# Designing a minibinder for KhpA

The target is the RNA-binding protein KhpA from Candidatus Schekmanbacteria.

Target sequence: MKELIQIIVQKLVDKPEEVNISITESESTAIIEISVAKDELGLVIGKKGRIINSIRNIMNAVGRKNRKKVIVGIKE

Starting binder sequence: SRRLKRLKKKKEIIRDTVKAVIKEIEDQIEELEESEEESEEEKELIKYLKEVKKEVKKFKDNVEDFFDDEIKEEEKKEKKKKKKSS

Backbone model:
């Protein structure tokens, strides 16, 4: 779970060393917080949120195997 | 220009990365299908991998569209700058 989203976000930005992925898991929920350089938030979000929504869709598909709800957010 | 080269390089890098993820998923599906084991666990794993692959393909399309738009906007800016400087 973390490796997939970390690889994706690190390749989207010019400062991959500033990427931080925080995952908090319980039996029913996983909360993923994405942190990147402030001037690169737009690269992760995309126009009208299309990129971050695609990331959410991928991670929810991944979570369905274990019946977990996955919440993806961006830490500003 | 440097910005245009960076945008094209980013597009190539993320496209190649997502392609590799899709290929890894496809290889795992193919391996499970070739085993000819018919356990319920294997059938559910194949279904799971196909769902993940579908969403990764949608992500690939969305990212390519995003960078194509950014590249087109940057190309327009460079054309306007050249006309003004000449």

Every structure and every effect on binding described here comes from computation rather than experiment.

## 1. Binder positions 13, 14 and 70

Problem: In the starting binder's first helix, Ile13 rests against target Lys11, and Ile14 against Lys11 and Leu12. In its second helix, Glu70 grazes target Lys47. Does the binder attach better after Ile13 to Leu, Ile14 to Met and Glu70 to Asp?

Solution: No, it is predicted to attach far less well, and cannot be placed reliably on the target. No single mutation can be blamed. The starting binder remains the best design so far.

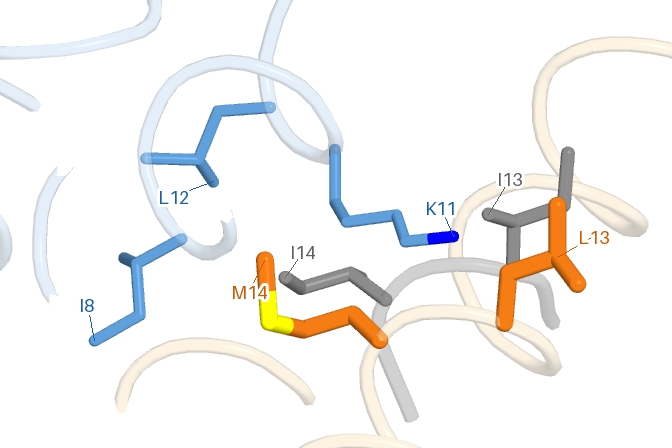
Ile13 to Leu and Ile14 to Met near target Ile8, Lys11 and Leu12, with old side chains gray, new ones orange and target residues blue. Throughout, dashed lines are the polar contacts of just the one model drawn; only those that persist from model to model count as bonds in the text.

## 2. Binder positions 55 and 59

Problem: In the second helix, Glu55 lies against target Asn57 and Ile58, and Phe59 against Ile8, Ser54, Ile55 and Ile58. Would Glu55 to Phe and Phe59 to Arg hurt binding?

Solution: Yes, they are predicted to hurt greatly, leaving the binder's placement uncertain. A charge among isoleucines is plausibly costly, although the arginine is not tested alone.

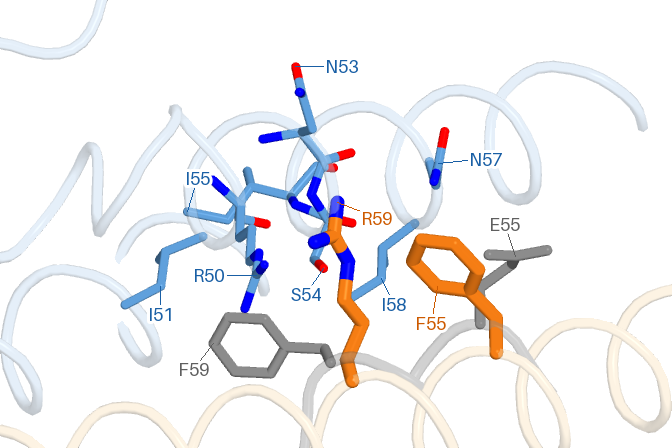
Glu55 to Phe and Phe59 to Arg, overlaid on the earlier pose near target Ser54, Ile55, Asn57 and Ile58.

## 3. Binder positions 10 and 59

Problem: Lys10, in the first helix, forms a salt bridge with target Asp14, while Phe59 covers the isoleucine patch. How does predicted affinity change with Lys10 to Asn and Phe59 to Ile?

Solution: It falls, and no dependable complex emerges. Losing the charge pair, the broad ring or both could be responsible.

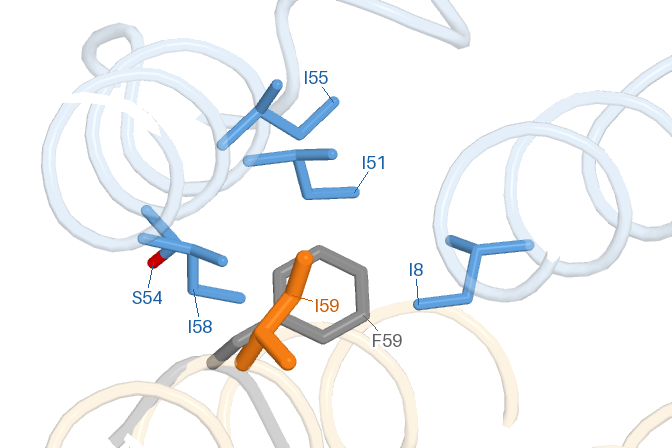
Phe59 to Ile near target Ile8, Ile51, Ile55 and Ile58.

## 4. Binder positions 13 and 66

Problem: Ile13 touches target Lys11, and Phe66, in the second helix, nestles against target Leu43, Gly46, Lys47 and Ile51. Do Ile13 to Thr and Phe66 to Leu hurt binding?

Solution: Yes, predicted binding weakens. Thr13 makes no lasting contact and Leu66 keeps only target Ile51. Binder Lys10 now reaches target Val13, but this apparently cannot offset the lost nonpolar surface.

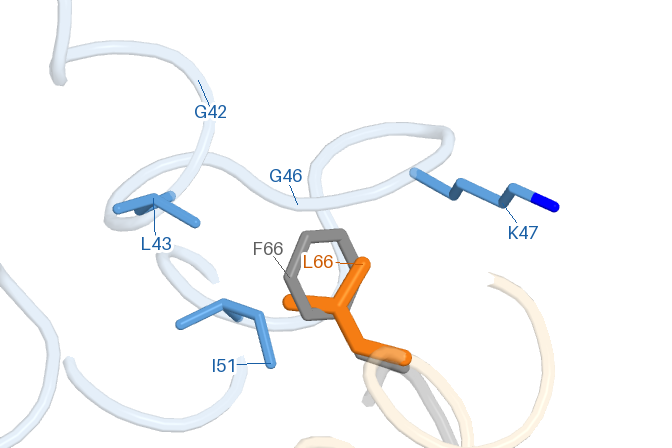
Phe66 to Leu near target Leu43, Gly46, Lys47 and Ile51.

## 5. Binder position 73

Problem: Glu73, late in the second helix, has no persistent contact with the target. Does the binder attach better after Glu73 to Lys?

Solution: No, it is predicted to attach less well. Lys73 makes no lasting contact either, while binder Ile13 loses target Lys11 and binder Val21 loses target Leu4. Reversing the charge may disfavor the approach to target Lys47, though the contacts do not establish this.

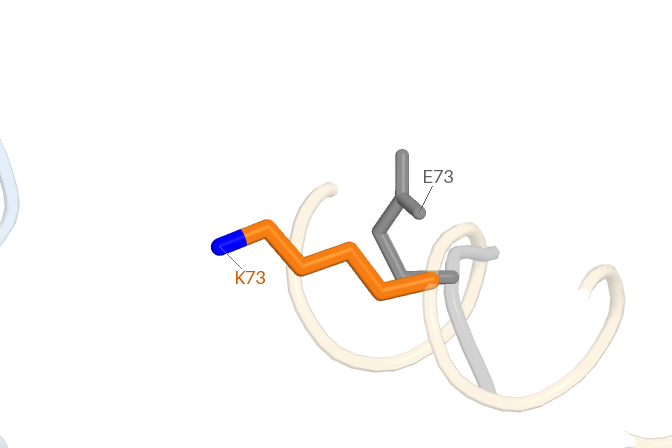
Glu73 to Lys, with no target residue close enough to draw.

## 6. Binder position 51

Problem: Glu51, in the second helix, only brushes target Ala61 and Arg64. Would Glu51 to Val hurt binding?

Solution: No, it likely has no real effect. Valine brushes the same residues, suggesting that this edge position needs no negative charge. The mutation is not kept.

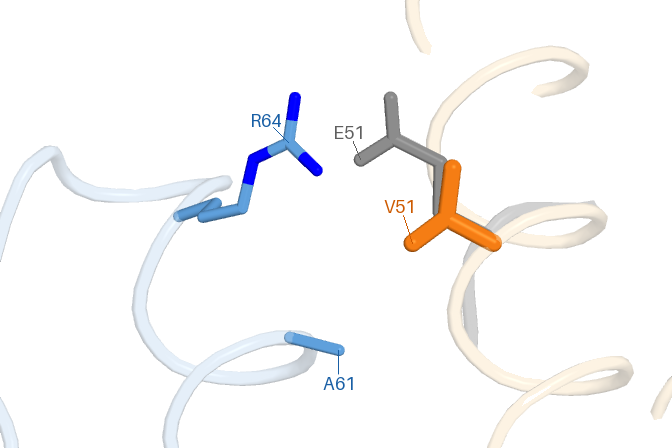
Glu51 to Val near target Ala61 and Arg64.

## 7. Binder position 45

Problem: Leu45, in the second helix, lies just within reach of target Lys65. What happens to predicted affinity with Leu45 to Trp?

Solution: It falls, even though tryptophan makes fuller contact with Lys65. The contacts do not explain the loss, but they show that touching more need not help.

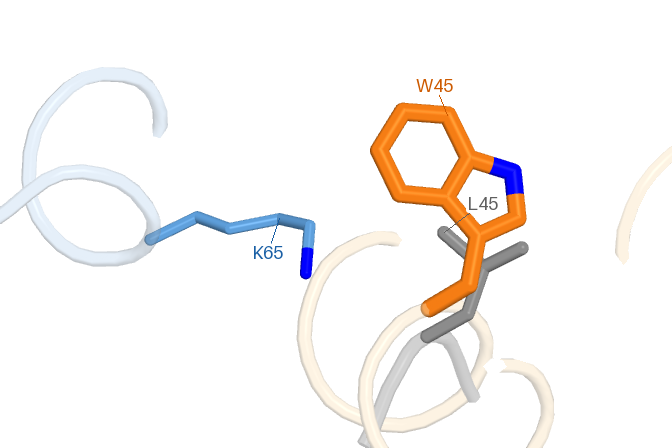
Leu45 to Trp beside target Lys65.

## 8. Binder position 17

Problem: Thr17, in the first helix, leans on target Lys11. Does Thr17 to Ser hurt binding?

Solution: Yes, predicted binding suffers, and the binder's position becomes uncertain. Serine keeps the hydroxyl but lacks the methyl group, so a close fit against the lysine's hydrocarbon stem probably matters.

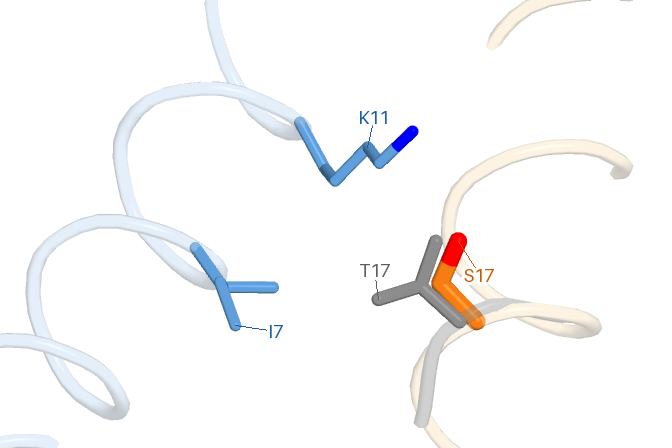
Thr17 to Ser near target Ile7 and Lys11.

## 9. Binder positions 48 and 55

Problem: Tyr48, in the second helix, sits against target Val62 and Lys65, and Glu55 against target Asn57 and Ile58. Does the binder attach better after Tyr48 to Phe and Glu55 to Asp?

Solution: No, it is predicted to attach far less well, with no trustworthy placement. Both mutations look conservative, yet the lost hydroxyl, the shorter reach or both appear to matter.

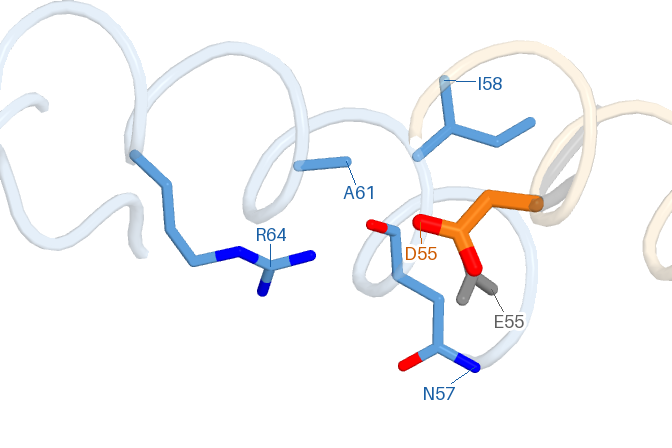
Glu55 to Asp near target Asn57, Ile58, Ala61 and Arg64.

## 10. Binder positions 48, 59 and 70

Problem: Tyr48 meets target Val62 and Lys65, Phe59 covers the isoleucine patch, and Glu70 skims target Lys47. Would Tyr48 to Phe, Phe59 to Tyr and Glu70 to Gln hurt binding?

Solution: Yes, they are predicted to hurt. Phe48 adds target Ala61, and Tyr59 hydrogen-bonds to the backbone of target Ile8. However, Gln70 loses touch, binder Ile13 leaves target Lys11, and binder Ile14 leaves target Leu12. The new contacts may come at the first helix's expense.

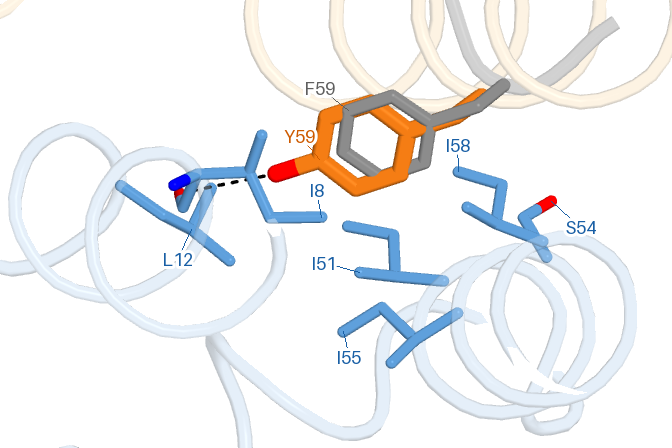
Phe59 to Tyr near target Ile8, Leu12, Ser54, Ile55 and Ile58.

## 11. Binder positions 10, 17 and 66

Problem: Lys10 pairs with target Asp14, Thr17 touches target Lys11, and Phe66 spans target Leu43, Gly46, Lys47 and Ile51. How does predicted affinity respond to Lys10 to Gly, Thr17 to Ile and Phe66 to Leu?

Solution: It falls sharply, and no reliable arrangement is found. Glycine removes the salt bridge and tends to loosen helices, while leucine offers less surface than phenylalanine. Their shares of the loss, and isoleucine's, cannot be separated.

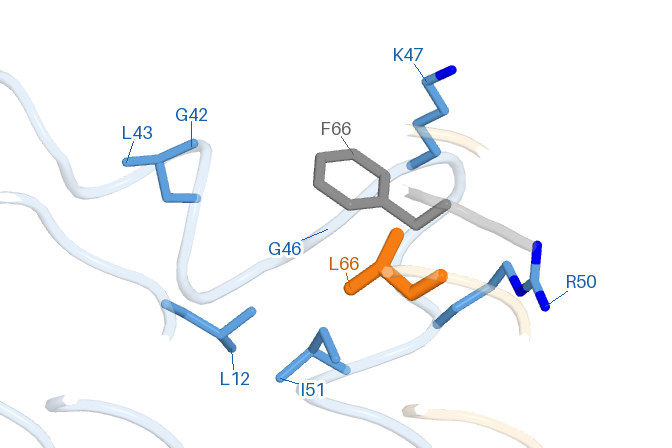
Phe66 to Leu near target Leu43, Gly46, Lys47 and Ile51.

## 12. Binder positions 59, 62 and 63

Problem: Along the second helix, Phe59 covers the isoleucine patch, Asn62 hydrogen-bonds to target Ser54, and Val63 touches target Leu12 and Ile51. Do Phe59 to His, Asn62 to Gln and Val63 to Gln hurt binding?

Solution: Yes, predicted binding is much weaker, and the complex cannot be modelled with confidence. Polar groups probably suit this oily surface poorly, and the longer Gln62 may misplace the hydrogen bond.

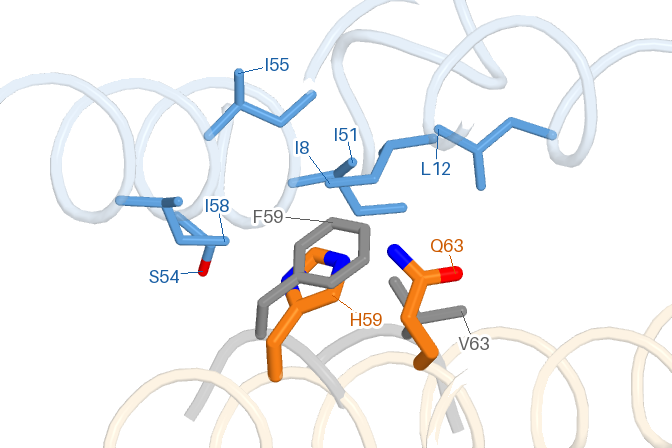
Phe59 to His and Val63 to Gln, overlaid on the earlier pose near target Ile8, Leu12, Ile51 and Ile58.

## 13. Binder position 10

Problem: Lys10 touches target Asp14 and forms a salt bridge with it. Does the binder attach better after Lys10 to Arg?

Solution: Yes, it is predicted to attach far better. Arg10 keeps the salt bridge, lies against target Leu12, Val13 and Asp14, and hydrogen-bonds to the backbone of Lys11 and Val13. Binder Phe59 also gains a backbone hydrogen bond with target Ser54. Arginine's broad, donor-rich tip likely suits the exposed carbonyls where the target's helix ends. This variant becomes the best design so far.

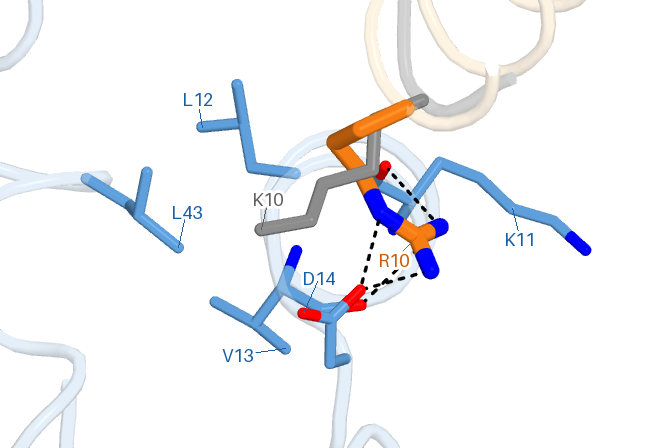
Lys10 to Arg near target Lys11, Leu12, Val13 and Asp14.

## 14. Binder position 86

Problem: Ser86, at the tip of the binder's tail, has no lasting target contact. Would Ser86 to Asn hurt binding?

Solution: No, little change is expected relative to the Arg10 design. Asn86 also stays clear of the target, and the mutation is not kept.

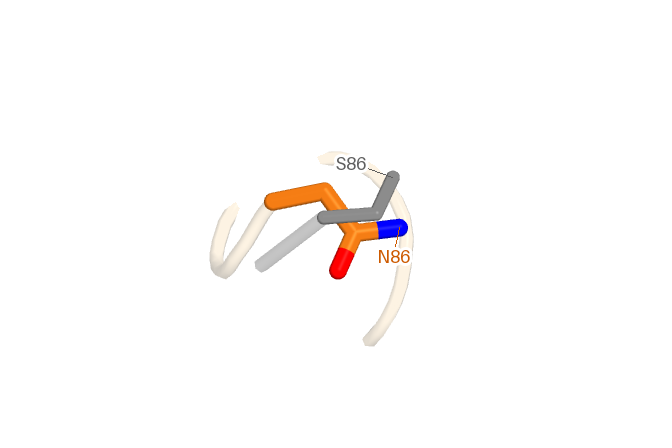
Ser86 to Asn, with no target residue close enough to draw.

## 15. Binder position 63

Problem: Val63 fits against target Leu12 and Ile51. What does Val63 to Ala do to predicted affinity?

Solution: It lowers it. Alanine only grazes Ile51. Binder Phe59 picks up target Leu12 but loses its backbone hydrogen bond with target Ser54. Valine probably fills a nonpolar space that alanine leaves partly empty.

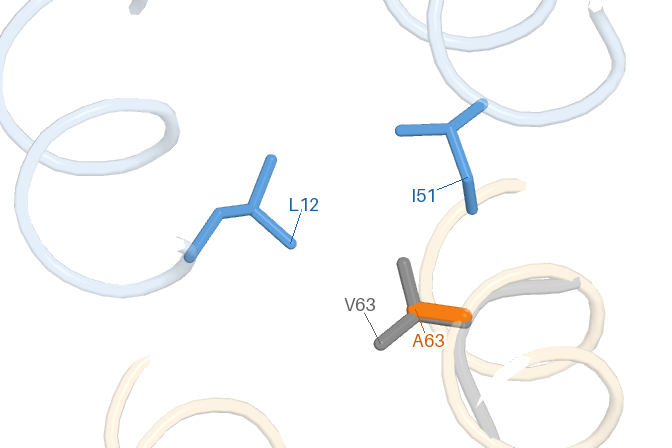
Val63 to Ala near target Leu12 and Ile51.

## 16. Binder positions 10, 52 and 69

Problem: Arg10 grips the target from Lys11 to Asp14. In the second helix, Val52 touches target Ala61 and Val62, and Asp69 now only skims target Lys47. Do Arg10 to His, Val52 to Leu and Asp69 to Glu hurt binding?

Solution: Yes, predicted binding drops steeply, with no settled placement. Shorter and mostly uncharged, histidine is unlikely to reproduce arginine's bonds, though the other mutations may contribute.

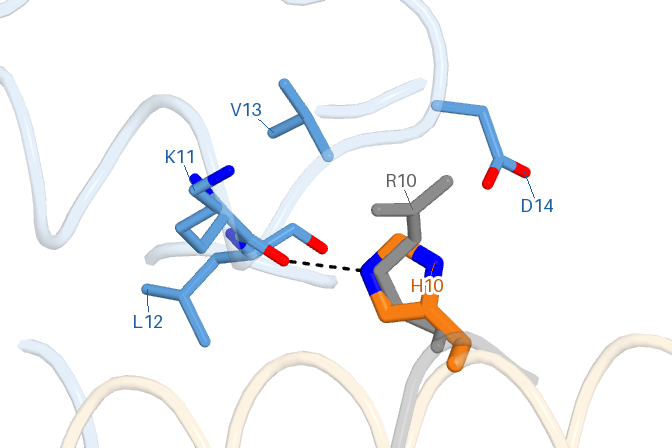
Arg10 to His near target Lys11, Leu12, Val13 and Asp14.

## 17. Binder positions 3 and 51

Problem: Arg3, early in the first helix, has no regular target contact, and Glu51 brushes target Ala61 and Arg64. Does the binder attach better after Arg3 to Lys and Glu51 to Asn?

Solution: Yes, it is predicted to attach better. Lys3 stays clear, Asn51 brushes the same residues, and binder Arg6 rests less closely on target Asp14, so the contacts offer no explanation. Both mutations join Arg10 in the best design so far.

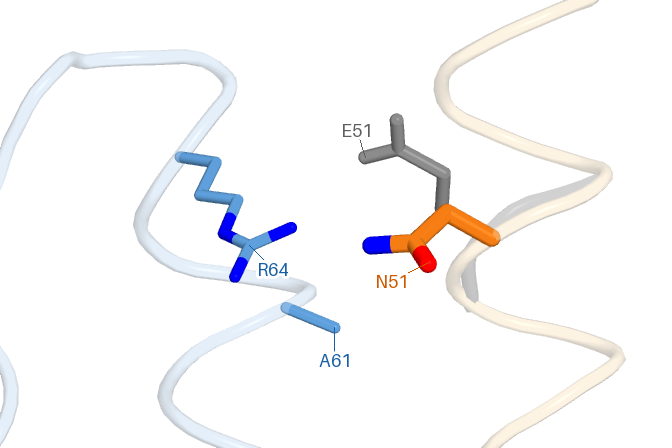
Glu51 to Asn near target Ala61 and Arg64.

## 18. Binder positions 12, 21 and 38

Problem: Val21, in the first helix, touches target Leu4. Glu12 in that helix and Glu38 in the connecting loop make no lasting target contact. Would Glu12 to Val, Val21 to Ile and Glu38 to Gln hurt binding?

Solution: No, they are actually predicted to help. Ile21 still touches Leu4, while the others remain out of contact. A snugger nonpolar fit or the removal of negative charge could contribute, but neither is isolated. This variant becomes the best design so far.

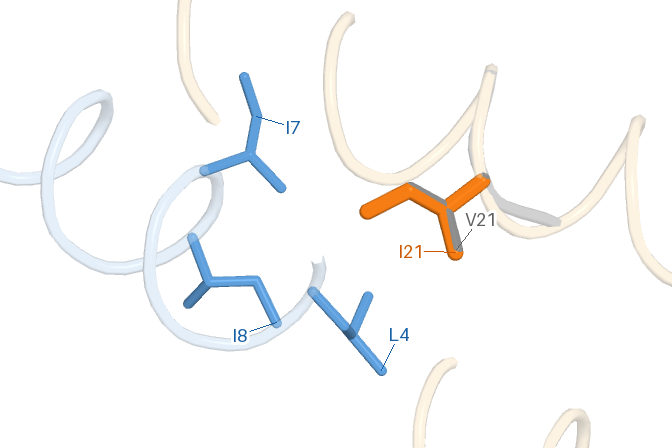
Val21 to Ile near target Leu4, Ile7 and Ile8.

## 19. Binder position 59

Problem: Phe59 contacts target Ile8, Ser54, Ile55 and Ile58, with a backbone hydrogen bond to Ser54. How does predicted affinity change with Phe59 to Trp?

Solution: It falls sharply. Trp59 also reaches target Leu12, but the hydrogen bond disappears. Binder Ile14 loses target Lys11, binder Phe67 loses target Leu43, and binder Glu73 loses its salt bridge with target Lys47. The larger ring probably unseats the helices, so the mutation is dropped.

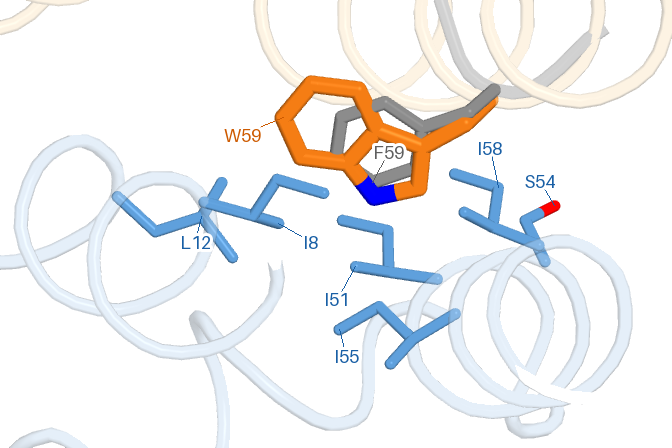
Phe59 to Trp near target Ile8, Leu12, Ser54, Ile55 and Ile58.

## What this target wants from a binder

The best design overall is variant 18, predicted to bind far better than the start. It carries Arg3 to Lys, Lys10 to Arg, Glu12 to Val, Val21 to Ile, Glu38 to Gln and Glu51 to Asn.

Final binder sequence: SRKLKRLKKRKVIIRDTVKAIIKEIEDQIEELEESEEQSEEEKELIKYLKNVKKEVKKFKDNVEDFFDDEIKEEEKKEKKKKKKSS

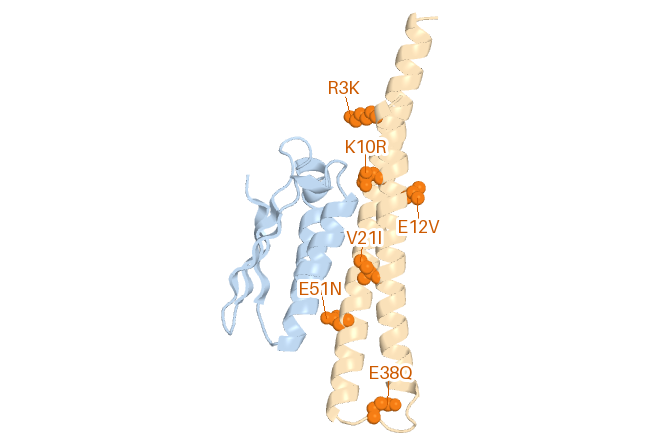
The final complex, with the target pale blue, the binder pale orange and side chains that differ from the start as orange spheres.

In the binder's first helix, the predictions favor arginine at 10, pairing with target Asp14 and bonding to the nearby backbone. They also favor branched residues at 13, 14, 17 and 21 along target Leu4, Lys11 and Leu12.

In the second helix, they favor phenylalanine at 59 on the isoleucine patch, valine at 63 against target Leu12 and Ile51, and phenylalanine at 66 beside target Leu43. Binder Tyr48, Val52, Glu55 and Val56 cover the target from Asn57 to Lys65, while binder Asn62 bonds to target Ser54 and binder Glu70 and Glu73 pair with target Lys47. Many of these preferences rest on combined mutations or modelled contacts alone.

The predictions argue against shrinking binder positions 17 or 63, placing tryptophan at 45 or 59, reversing the charge at 73, or putting polar groups on the target's nonpolar patch.